Q: How can a small protein grip a site where β-strand backbone, hydrophobic side chains and charged groups lie side by side? That is the problem posed by a 4Fe-4S Mo/W bis-MGD-type domain-containing protein from Bacillota.

The target is: MSVETKQLNCINCPLGCLLTVTLEDGKITKVTGNTCPRGEKYAHQELTDPQRMLTSTVRIEGGELPLLPVVSKTTLPKGKILDCAAALRSVEVKAPVHTGDVIVKDILGLGVDIVASRDMGKE

The starting minibinder is: GIYFLDIIYEDDYDKAYAIVYDEDGKELAKIMVKINELQYIEVDGVPIWFMVTYKNNQVHEFYLYKR

The two are predicted to dock like this:
Amino acid sequence: MSVETKQLNCINCPLGCLLTVTLEDGKITKVTGNTCPRGEKYAHQELTDPQRMLTSTVRIEGGELPLLPVVSKTTLPKGKILDCAAALRSVEVKAPVHTGDVIVKDILGLGVDIVASRDMGKE
Amino acid sequence: GIYFLDIIYEDDYDKAYAIVYDEDGKELAKIMVKINELQYIEVDGVPIWFMVTYKNNQVHEFYLYKR
């Protein structure tokens, strides 16, 4: 029987609640410290299959800036984030772009679209 | 060249970093993200200004500035 305690900050809201997670033989048995009802669910997800939003940039032709901020529509497996970011390096779009426009559909076949996170007007 | 700015969670469950890459994927600079704070990361003496905010739980928005 092994008992571990881990501390995590919940990333589901700006409060960033510090969670204390107790594991017995690698299984979560207790989660405390959450002020958000989603804290226990987050702890389970984070310790089994961590998910992250992808926040990155792509090239944009004719924009007010040479790069367009983009974000994934939903979360992606944490282990795929760097591969997804690398895939964005070969992407180029044309201004103008509006927040929410799909920039890459179904990135790496993961079922998640990458969208513009800001408007970008023409130069 | 063009630089790319990414917001990456690395080995720590609760920390995110702003990382600047060149076109070849080489990491040029890295700093820890402070949510809702205007920050910069300097590459070859040039600051790249940004701010990361939460929106609707895990959605991150950020701004890029040209100096």
């Amino acid at each position: 029987m092994s008992v571990e305690t881990k501390q995590l900050n919940c990333i589901n809201c700006p409060l960033g609640c510090l969670l204390t997670v107790t594991l017995e033989d690698g299984k979560i048995t207790k989660v405390t410290g959450n002020t958000c009802p989603r804290g226990e669910k987050y702890a389970h997800q984070e310790l089994t299959d961590p998910q992250r939003m992808l926040t990155s940039t792509v090239r944009i032709e004719g924009g007010e800036l040479p790069l367009l901020p983009v974000v994934s529509k939903t979360t992606l497996p944490k282990g795929k984030i760097l591969d997804c970011a690398a895939a964005l390096r070969s992407v180029e779009v044309k201004a103008p772009v509006h927040t929410g426009d799909v920039i890459v559909k179904d990135i790496l076949g993961l079922g998640v679209d990458i969208v513009a996170s800001r408007d970008m007007g023409k130069e | 060249g063009i630089y790319f700015l990414d917001i990456i969670y690395e080995d720590d469950y609760d920390k995110a970093y702003a990382i600047v890459y060149d076109e070849d994927g080489k990491e040029l600079a890295k700093i820890m993200v402070k949510i809702n704070e205007l920050q910069y990361i300097e590459v070859d003496g040039v600051p790249i200004w940004f701010m990361v905010t939460y929106k609707n739980n895990q959605v991150h928005e950020f701004y890029l500035y040209k100096r």

A: It has to cover nonpolar surface without stranding polar groups. All structures here are models, and the binding effects are computed from them, not measured.

Q: Binder Ile8, in the first strand, rests against target Leu82. Is the Ile8Trp variant's predicted binding stronger or weaker?

A: Neither; about equal. The larger tryptophan meets the same leucine, and Ile8 stays.

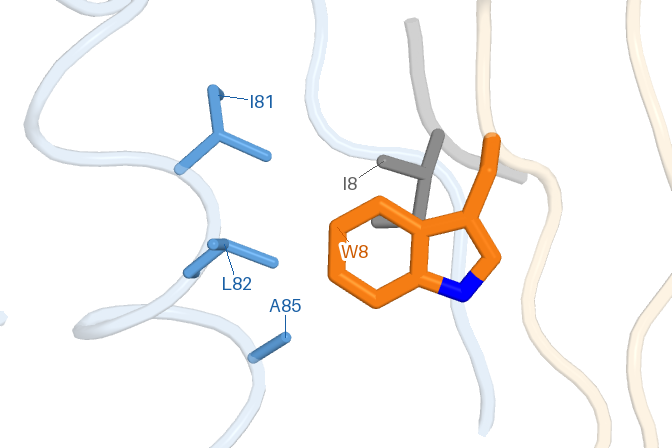
Ile8Trp, with the old side chain gray, the new one orange, and target Ile81, Leu82 and Ala85 blue. Throughout, dashed lines are the polar contacts of just the one model drawn; a bond that most other predictions lack is treated as absent in the text.

Q: Binder Phe62, in the sixth strand, covers target Thr55, Ser56, Thr57 and Pro69. Does Phe62Tyr push predicted affinity up or down?

A: Neither direction, it seems. Tyrosine only grazes target Pro69 and Ser117, so the ring's broad contact may be worth little.

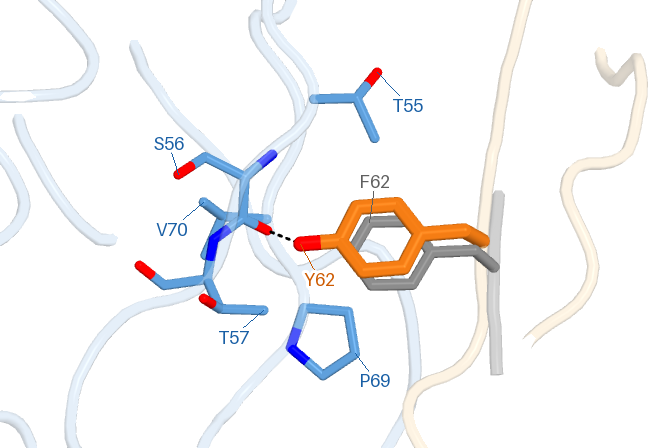
Phe62Tyr beside target Thr55, Ser56, Thr57 and Pro69.

Q: Binder loop residue Tyr13 contacts target Leu8 and Glu46. Does Tyr13Glu improve binding?

A: No, it's predicted to be roughly neutral. Glutamate finds no lasting partner, suggesting those contacts are dispensable.

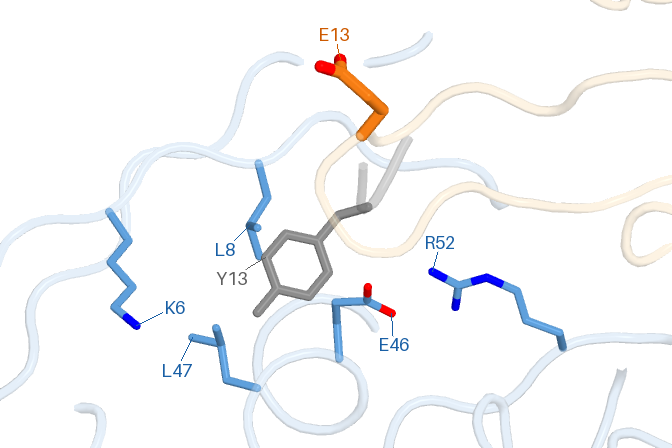
Tyr13Glu with target Leu8, Glu46 and Arg52.

Q: Binder Gln58, in the sixth strand, hydrogen-bonds to target Asn12. Does Gln58Asn, together with Phe62His over the target's strands, disrupt association?

A: No, modelled association is about the same. Asparagine loses that bond and brushes target Met53, while histidine contacts target Thr57. Binder Leu5 gains a backbone pairing with Thr57, which may compensate.

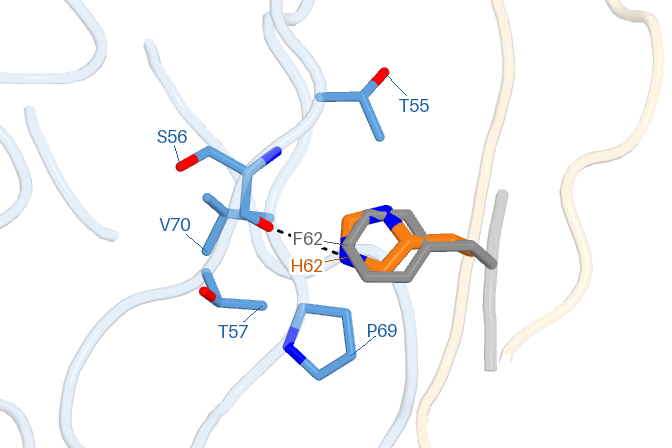
Phe62His near target Thr55, Thr57 and Pro69.

Q: What happens if Gln58Leu alone removes the amide that bonds to target Asn12?

A: Predicted binding is roughly unchanged. Leucine makes no persistent contact, so the bond seems expendable in the starting design.

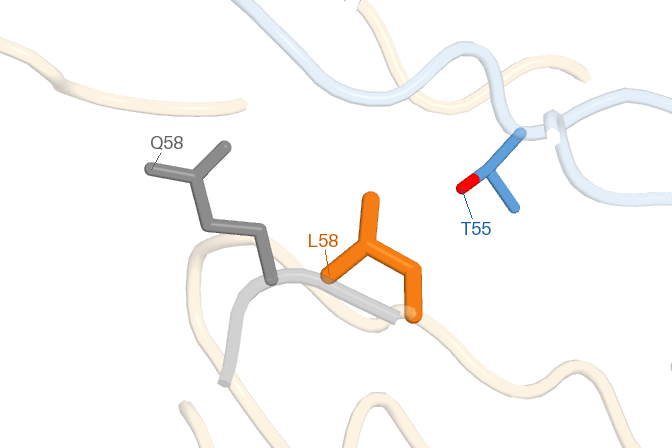
Gln58Leu near target Thr55, with the old binder overlaid on the new pose.

Q: Binder Phe4, in the first strand, lies against target Arg59, Leu67 and Arg89. How would Phe4Leu change the interaction?

A: It would be expected to weaken it. No reliable pose emerges, but a flat ring plausibly fits against the arginines better than a smaller, branched side chain.

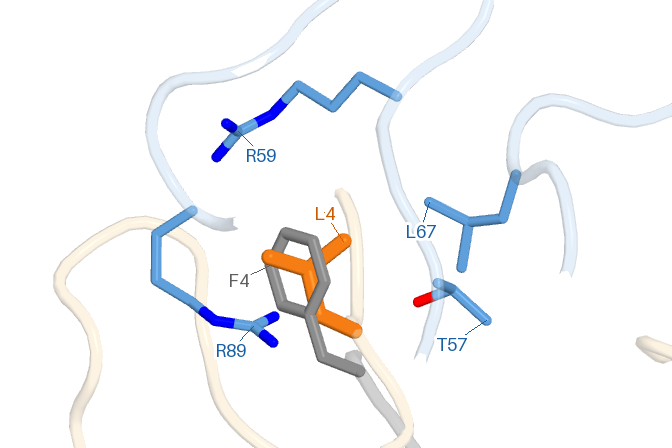
Phe4Leu among target Arg59, Leu67 and Arg89.

Q: Back to binder Phe62, spanning target Thr55 to Thr57 and Pro69. Is the Phe62Leu variant's binding stronger or weaker?

A: Stronger, by prediction, making this the best design so far. Leucine keeps only the Pro69 contact, while binder Leu5 pairs backbones with target Thr57 and binder Asp6 settles against target Ser56. A compact hydrophobic group may let the strands sit better, although that pairing also appears in neutral variants.

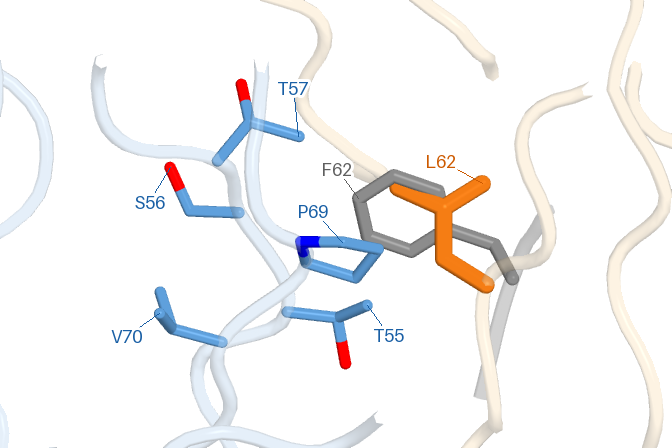
Phe62Leu beside target Thr55, Ser56, Thr57 and Pro69.

Q: With Leu62 carried forward, binder Tyr13 skims target Asn9. Binder Tyr54, in the fifth strand, contacts target Asn12, Cys13 and Pro14 and hydrogen-bonds to Asn12's backbone. Do Tyr13Lys and Tyr54Phe move affinity up or down?

A: Up, in the predictions, and both are kept. Phenylalanine retains the packing without the hydrogen bond, lysine has no steady partner, and binder Gln58 gains contact with target Arg52. Neither mutation can be credited alone.

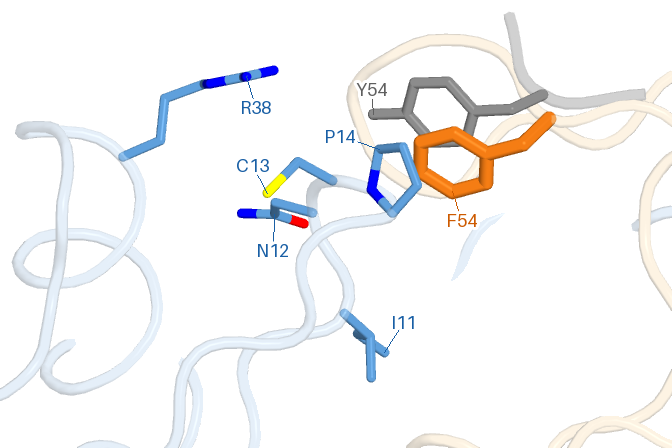
Tyr54Phe with target Asn12, Cys13 and Pro14.

Q: Binder Asp6, in the first strand, hydrogen-bonds to target Ser56 and forms a salt bridge with target Arg89. Does Asp6Lys, with Phe54Leu against the target's Asn12 loop, improve binding?

A: No, predicted binding is far worse, with no trustworthy pose. A positive charge facing Arg89 is a likely cause, though losing the ring at 54 may contribute.

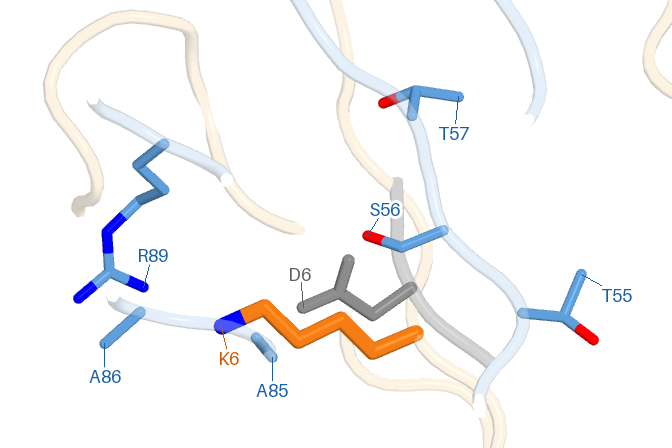
Asp6Lys near target Ser56 and Arg89.

Q: Binder Gln58 now touches target Ile11, Arg52 and Met53 and hydrogen-bonds to target Asn12 and Gln51; binder Leu62 meets target Pro69. Do Gln58Leu and Leu62Tyr disrupt association?

A: Yes, severely, in the models. Leu58 keeps only Met53, and Tyr62 contacts target Arg118 instead of Pro69. Each residue is tolerated in the starting design, but here tyrosine displaces a favorable leucine, and the glutamine probably has more to lose.

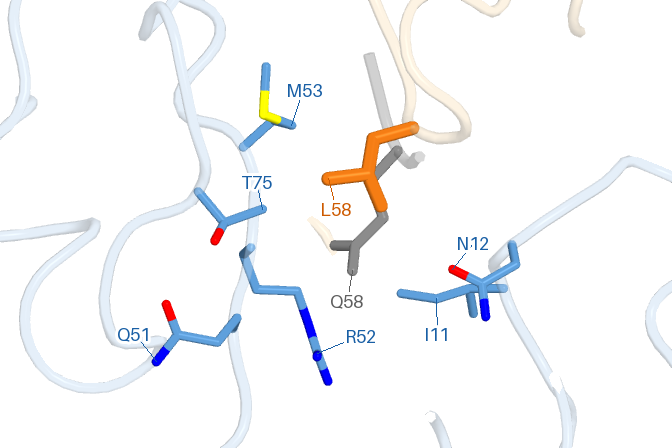
Gln58Leu among target Ile11, Asn12, Arg52 and Met53.

Q: Binder Ile35 sits in a loop without steady target contact. What happens with Ile35Lys?

A: Predicted binding gets weaker. Lysine has no partner either, yet binder Phe4 and Asp6 lose some packing. The local contacts don't explain this.

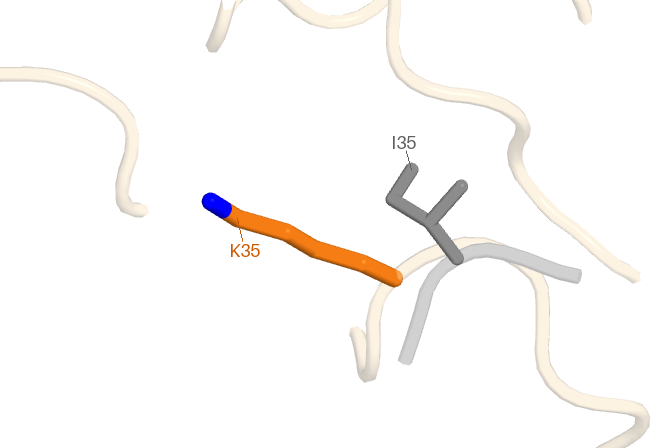
Ile35Lys, with no target residue close enough to draw.

Q: Binder loop residue Tyr9 touches target Ile11. Binder His60, in the sixth strand, lies against target Thr55 and makes a backbone hydrogen bond to it. How would Tyr9Gln with His60Asn change the interaction?

A: The prediction is that it weakens. Asparagine keeps the bond but loses the packing, and glutamine merely brushes target Arg52 and Lys78. One or both rings probably supply useful surface.

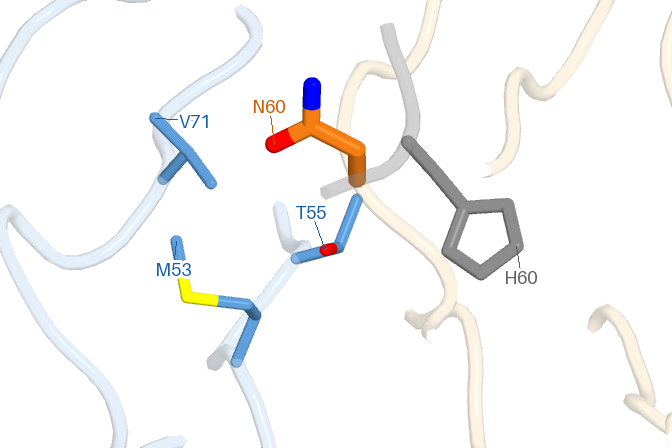
His60Asn beside target Met53, Thr55 and Val71.

Q: Binder Ile8 now grazes target Leu82, while binder loop residue Lys66 contacts target Leu65 and hydrogen-bonds to target Glu64's backbone. Stronger or weaker with Ile8Gln and Lys66Tyr?

A: Far weaker, as modelled. Glutamine still grazes Leu82, but tyrosine loses the bond and hardly reaches Leu65. Losing that tether may matter, as may the added polarity beside Leu82.

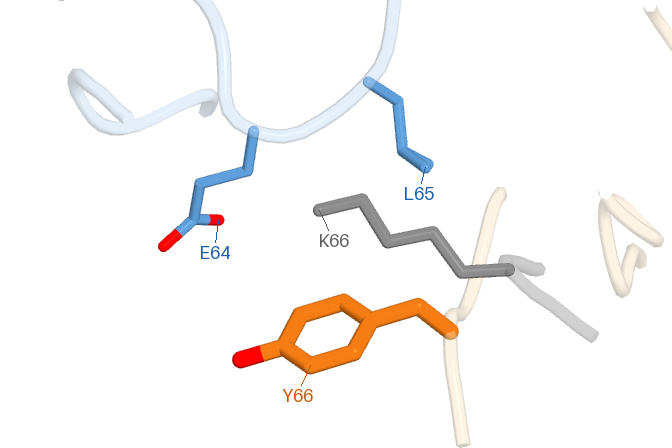
Lys66Tyr with target Glu64 and Leu65.

Q: Binder loop residue Asn36 has no regular target partner. Would you expect Asn36Gly to push affinity up or down?

A: Neither, by prediction, so Asn36 stays. Glycine likewise makes no steady contact.

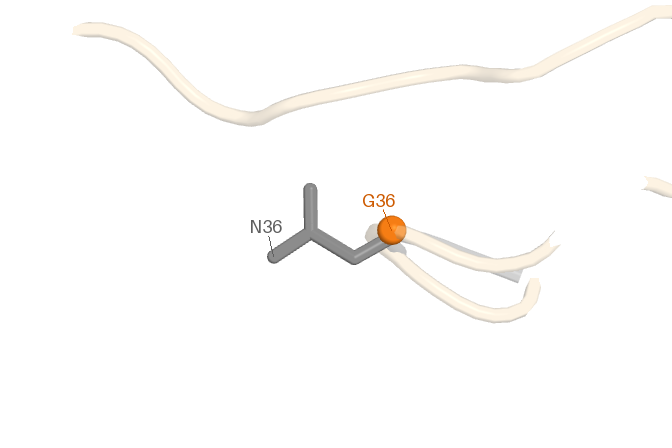
Asn36Gly, with no target residue within drawing range.

Q: Binder loop residues Lys13 and Leu38 also lack steady target contacts. Do Lys13Pro and Leu38Lys improve binding?

A: Yes, predicted binding improves, giving a new best design so far. Proline meets target Ile11, while Lys38 stays free. Binder Glu10 gains a backbone hydrogen bond to target Arg52 and a salt bridge with target Lys78. Proline may shape the loop favorably, but neither mutation is tested separately.

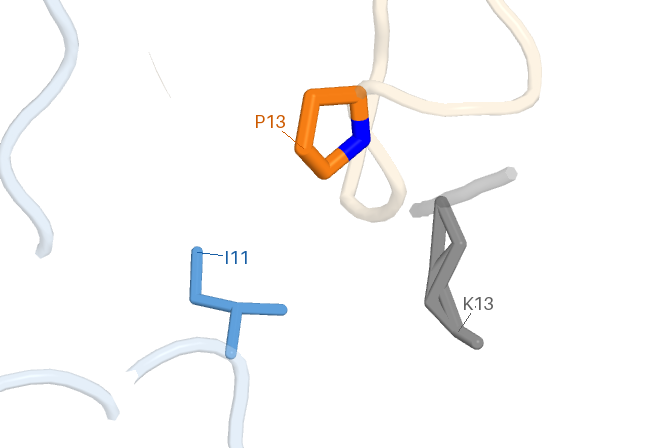
Lys13Pro near target Ile11, with the old binder overlaid on the new pose.

Q: In that design, binder Tyr3, just before the first strand, skims target Leu67; binder Leu64, in the sixth, contacts target Leu67 and Pro69. Do Tyr3Gln and Leu64Phe disrupt association?

A: Yes, modelled association suffers greatly. Glutamine hydrogen-bonds to target Ser56, Ala85 and Arg89, and phenylalanine adds target Thr57, but the pose shifts and binder Leu5 loses its backbone pairing. The new contacts apparently cost more than they provide.

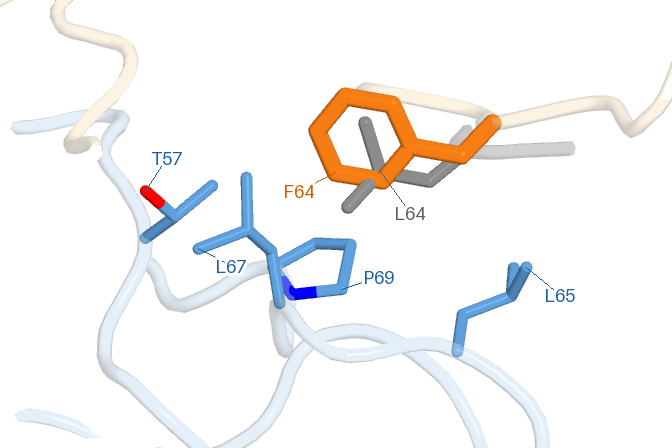
Leu64Phe among target Thr57, Leu67 and Pro69.

Q: Binder Pro13 rests on target Ile11, and binder Leu62 on target Pro69. What happens with Pro13Phe and Leu62Gln?

A: Predicted binding gets much weaker. Phenylalanine reaches target Leu8 and Glu46, glutamine only grazes target Pro69 and Ser117, and the pose shifts. Binder Glu10 loses both its bonds. Altered loop shape and lost hydrophobic packing could each contribute.

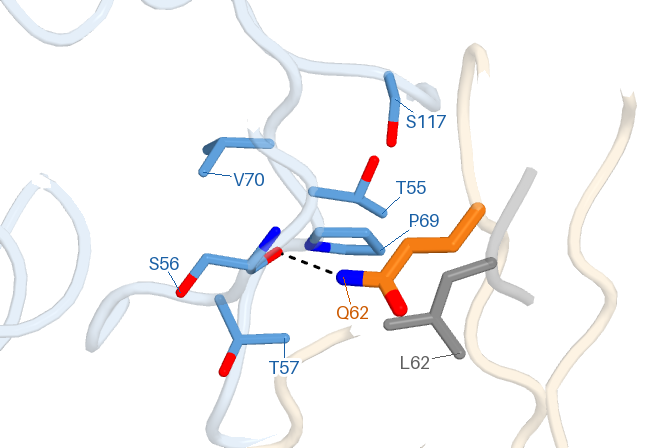
Leu62Gln near target Thr57, Pro69 and Ser117.

Q: Binder Tyr63, in the sixth strand, leans on target Arg118. How would Tyr63Pro change the interaction?

A: It would be expected to weaken it greatly. Proline makes no steady contact, and the binder adopts a different pose. Lacking a backbone NH, proline probably distorts the strand as well as removing the ring.

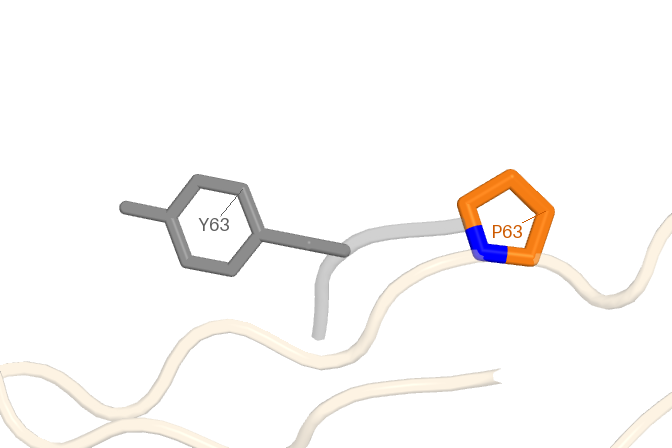
Tyr63Pro, with the old binder overlaid on the new pose and no target residue close enough to draw.

Q: Which design is best overall?

A: The one carrying Tyr13Pro, Leu38Lys, Tyr54Phe and Phe62Leu, predicted to bind far better than the start, with a confidently modelled interface.

Its sequence is: GIYFLDIIYEDDPDKAYAIVYDEDGKELAKIMVKINEKQYIEVDGVPIWFMVTFKNNQVHELYLYKR

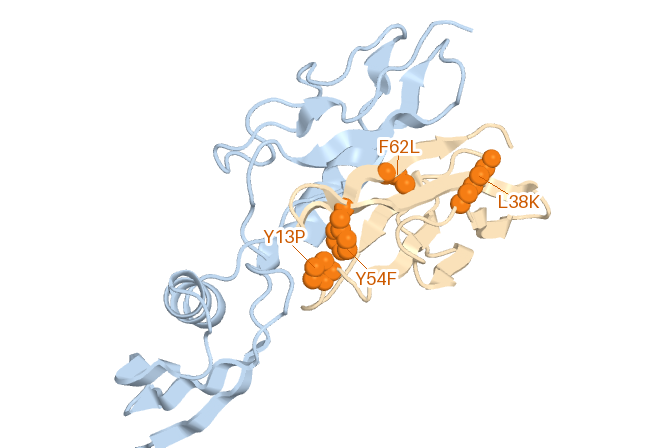
The final complex, with the target pale blue, the binder pale orange and side chains that differ from the start as orange spheres.

Q: So what does this target want from a binder?

A: The predictions favor backbone pairing of binder Leu5 and Ile7 with target Thr57 and Thr55, supported by an aromatic ring at binder position 4 against target Arg59 and Arg89, and aspartate at 6 for target Ser56 and Arg89. Along the binder's sixth strand, they favor hydrogen-bonding Gln58, rings at 60 and 63, and compact leucines at 62 and 64 over target Pro69. Beyond it, binder Lys66 reaches target Glu64 and Leu65.

In the favored loop, binder Glu10 and Asp11 meet target Arg52 and Lys78, and binder Pro13 meets target Ile11. Several of these preferences rest only on paired mutations or modelled contacts.

The predictions argue against shrinking binder Phe4 or putting proline at 63 and, less directly, against positive charge at 6, polar groups at 62 and extra bulk at 64. Even a position without target contacts, such as binder 35, is not automatically safe to change.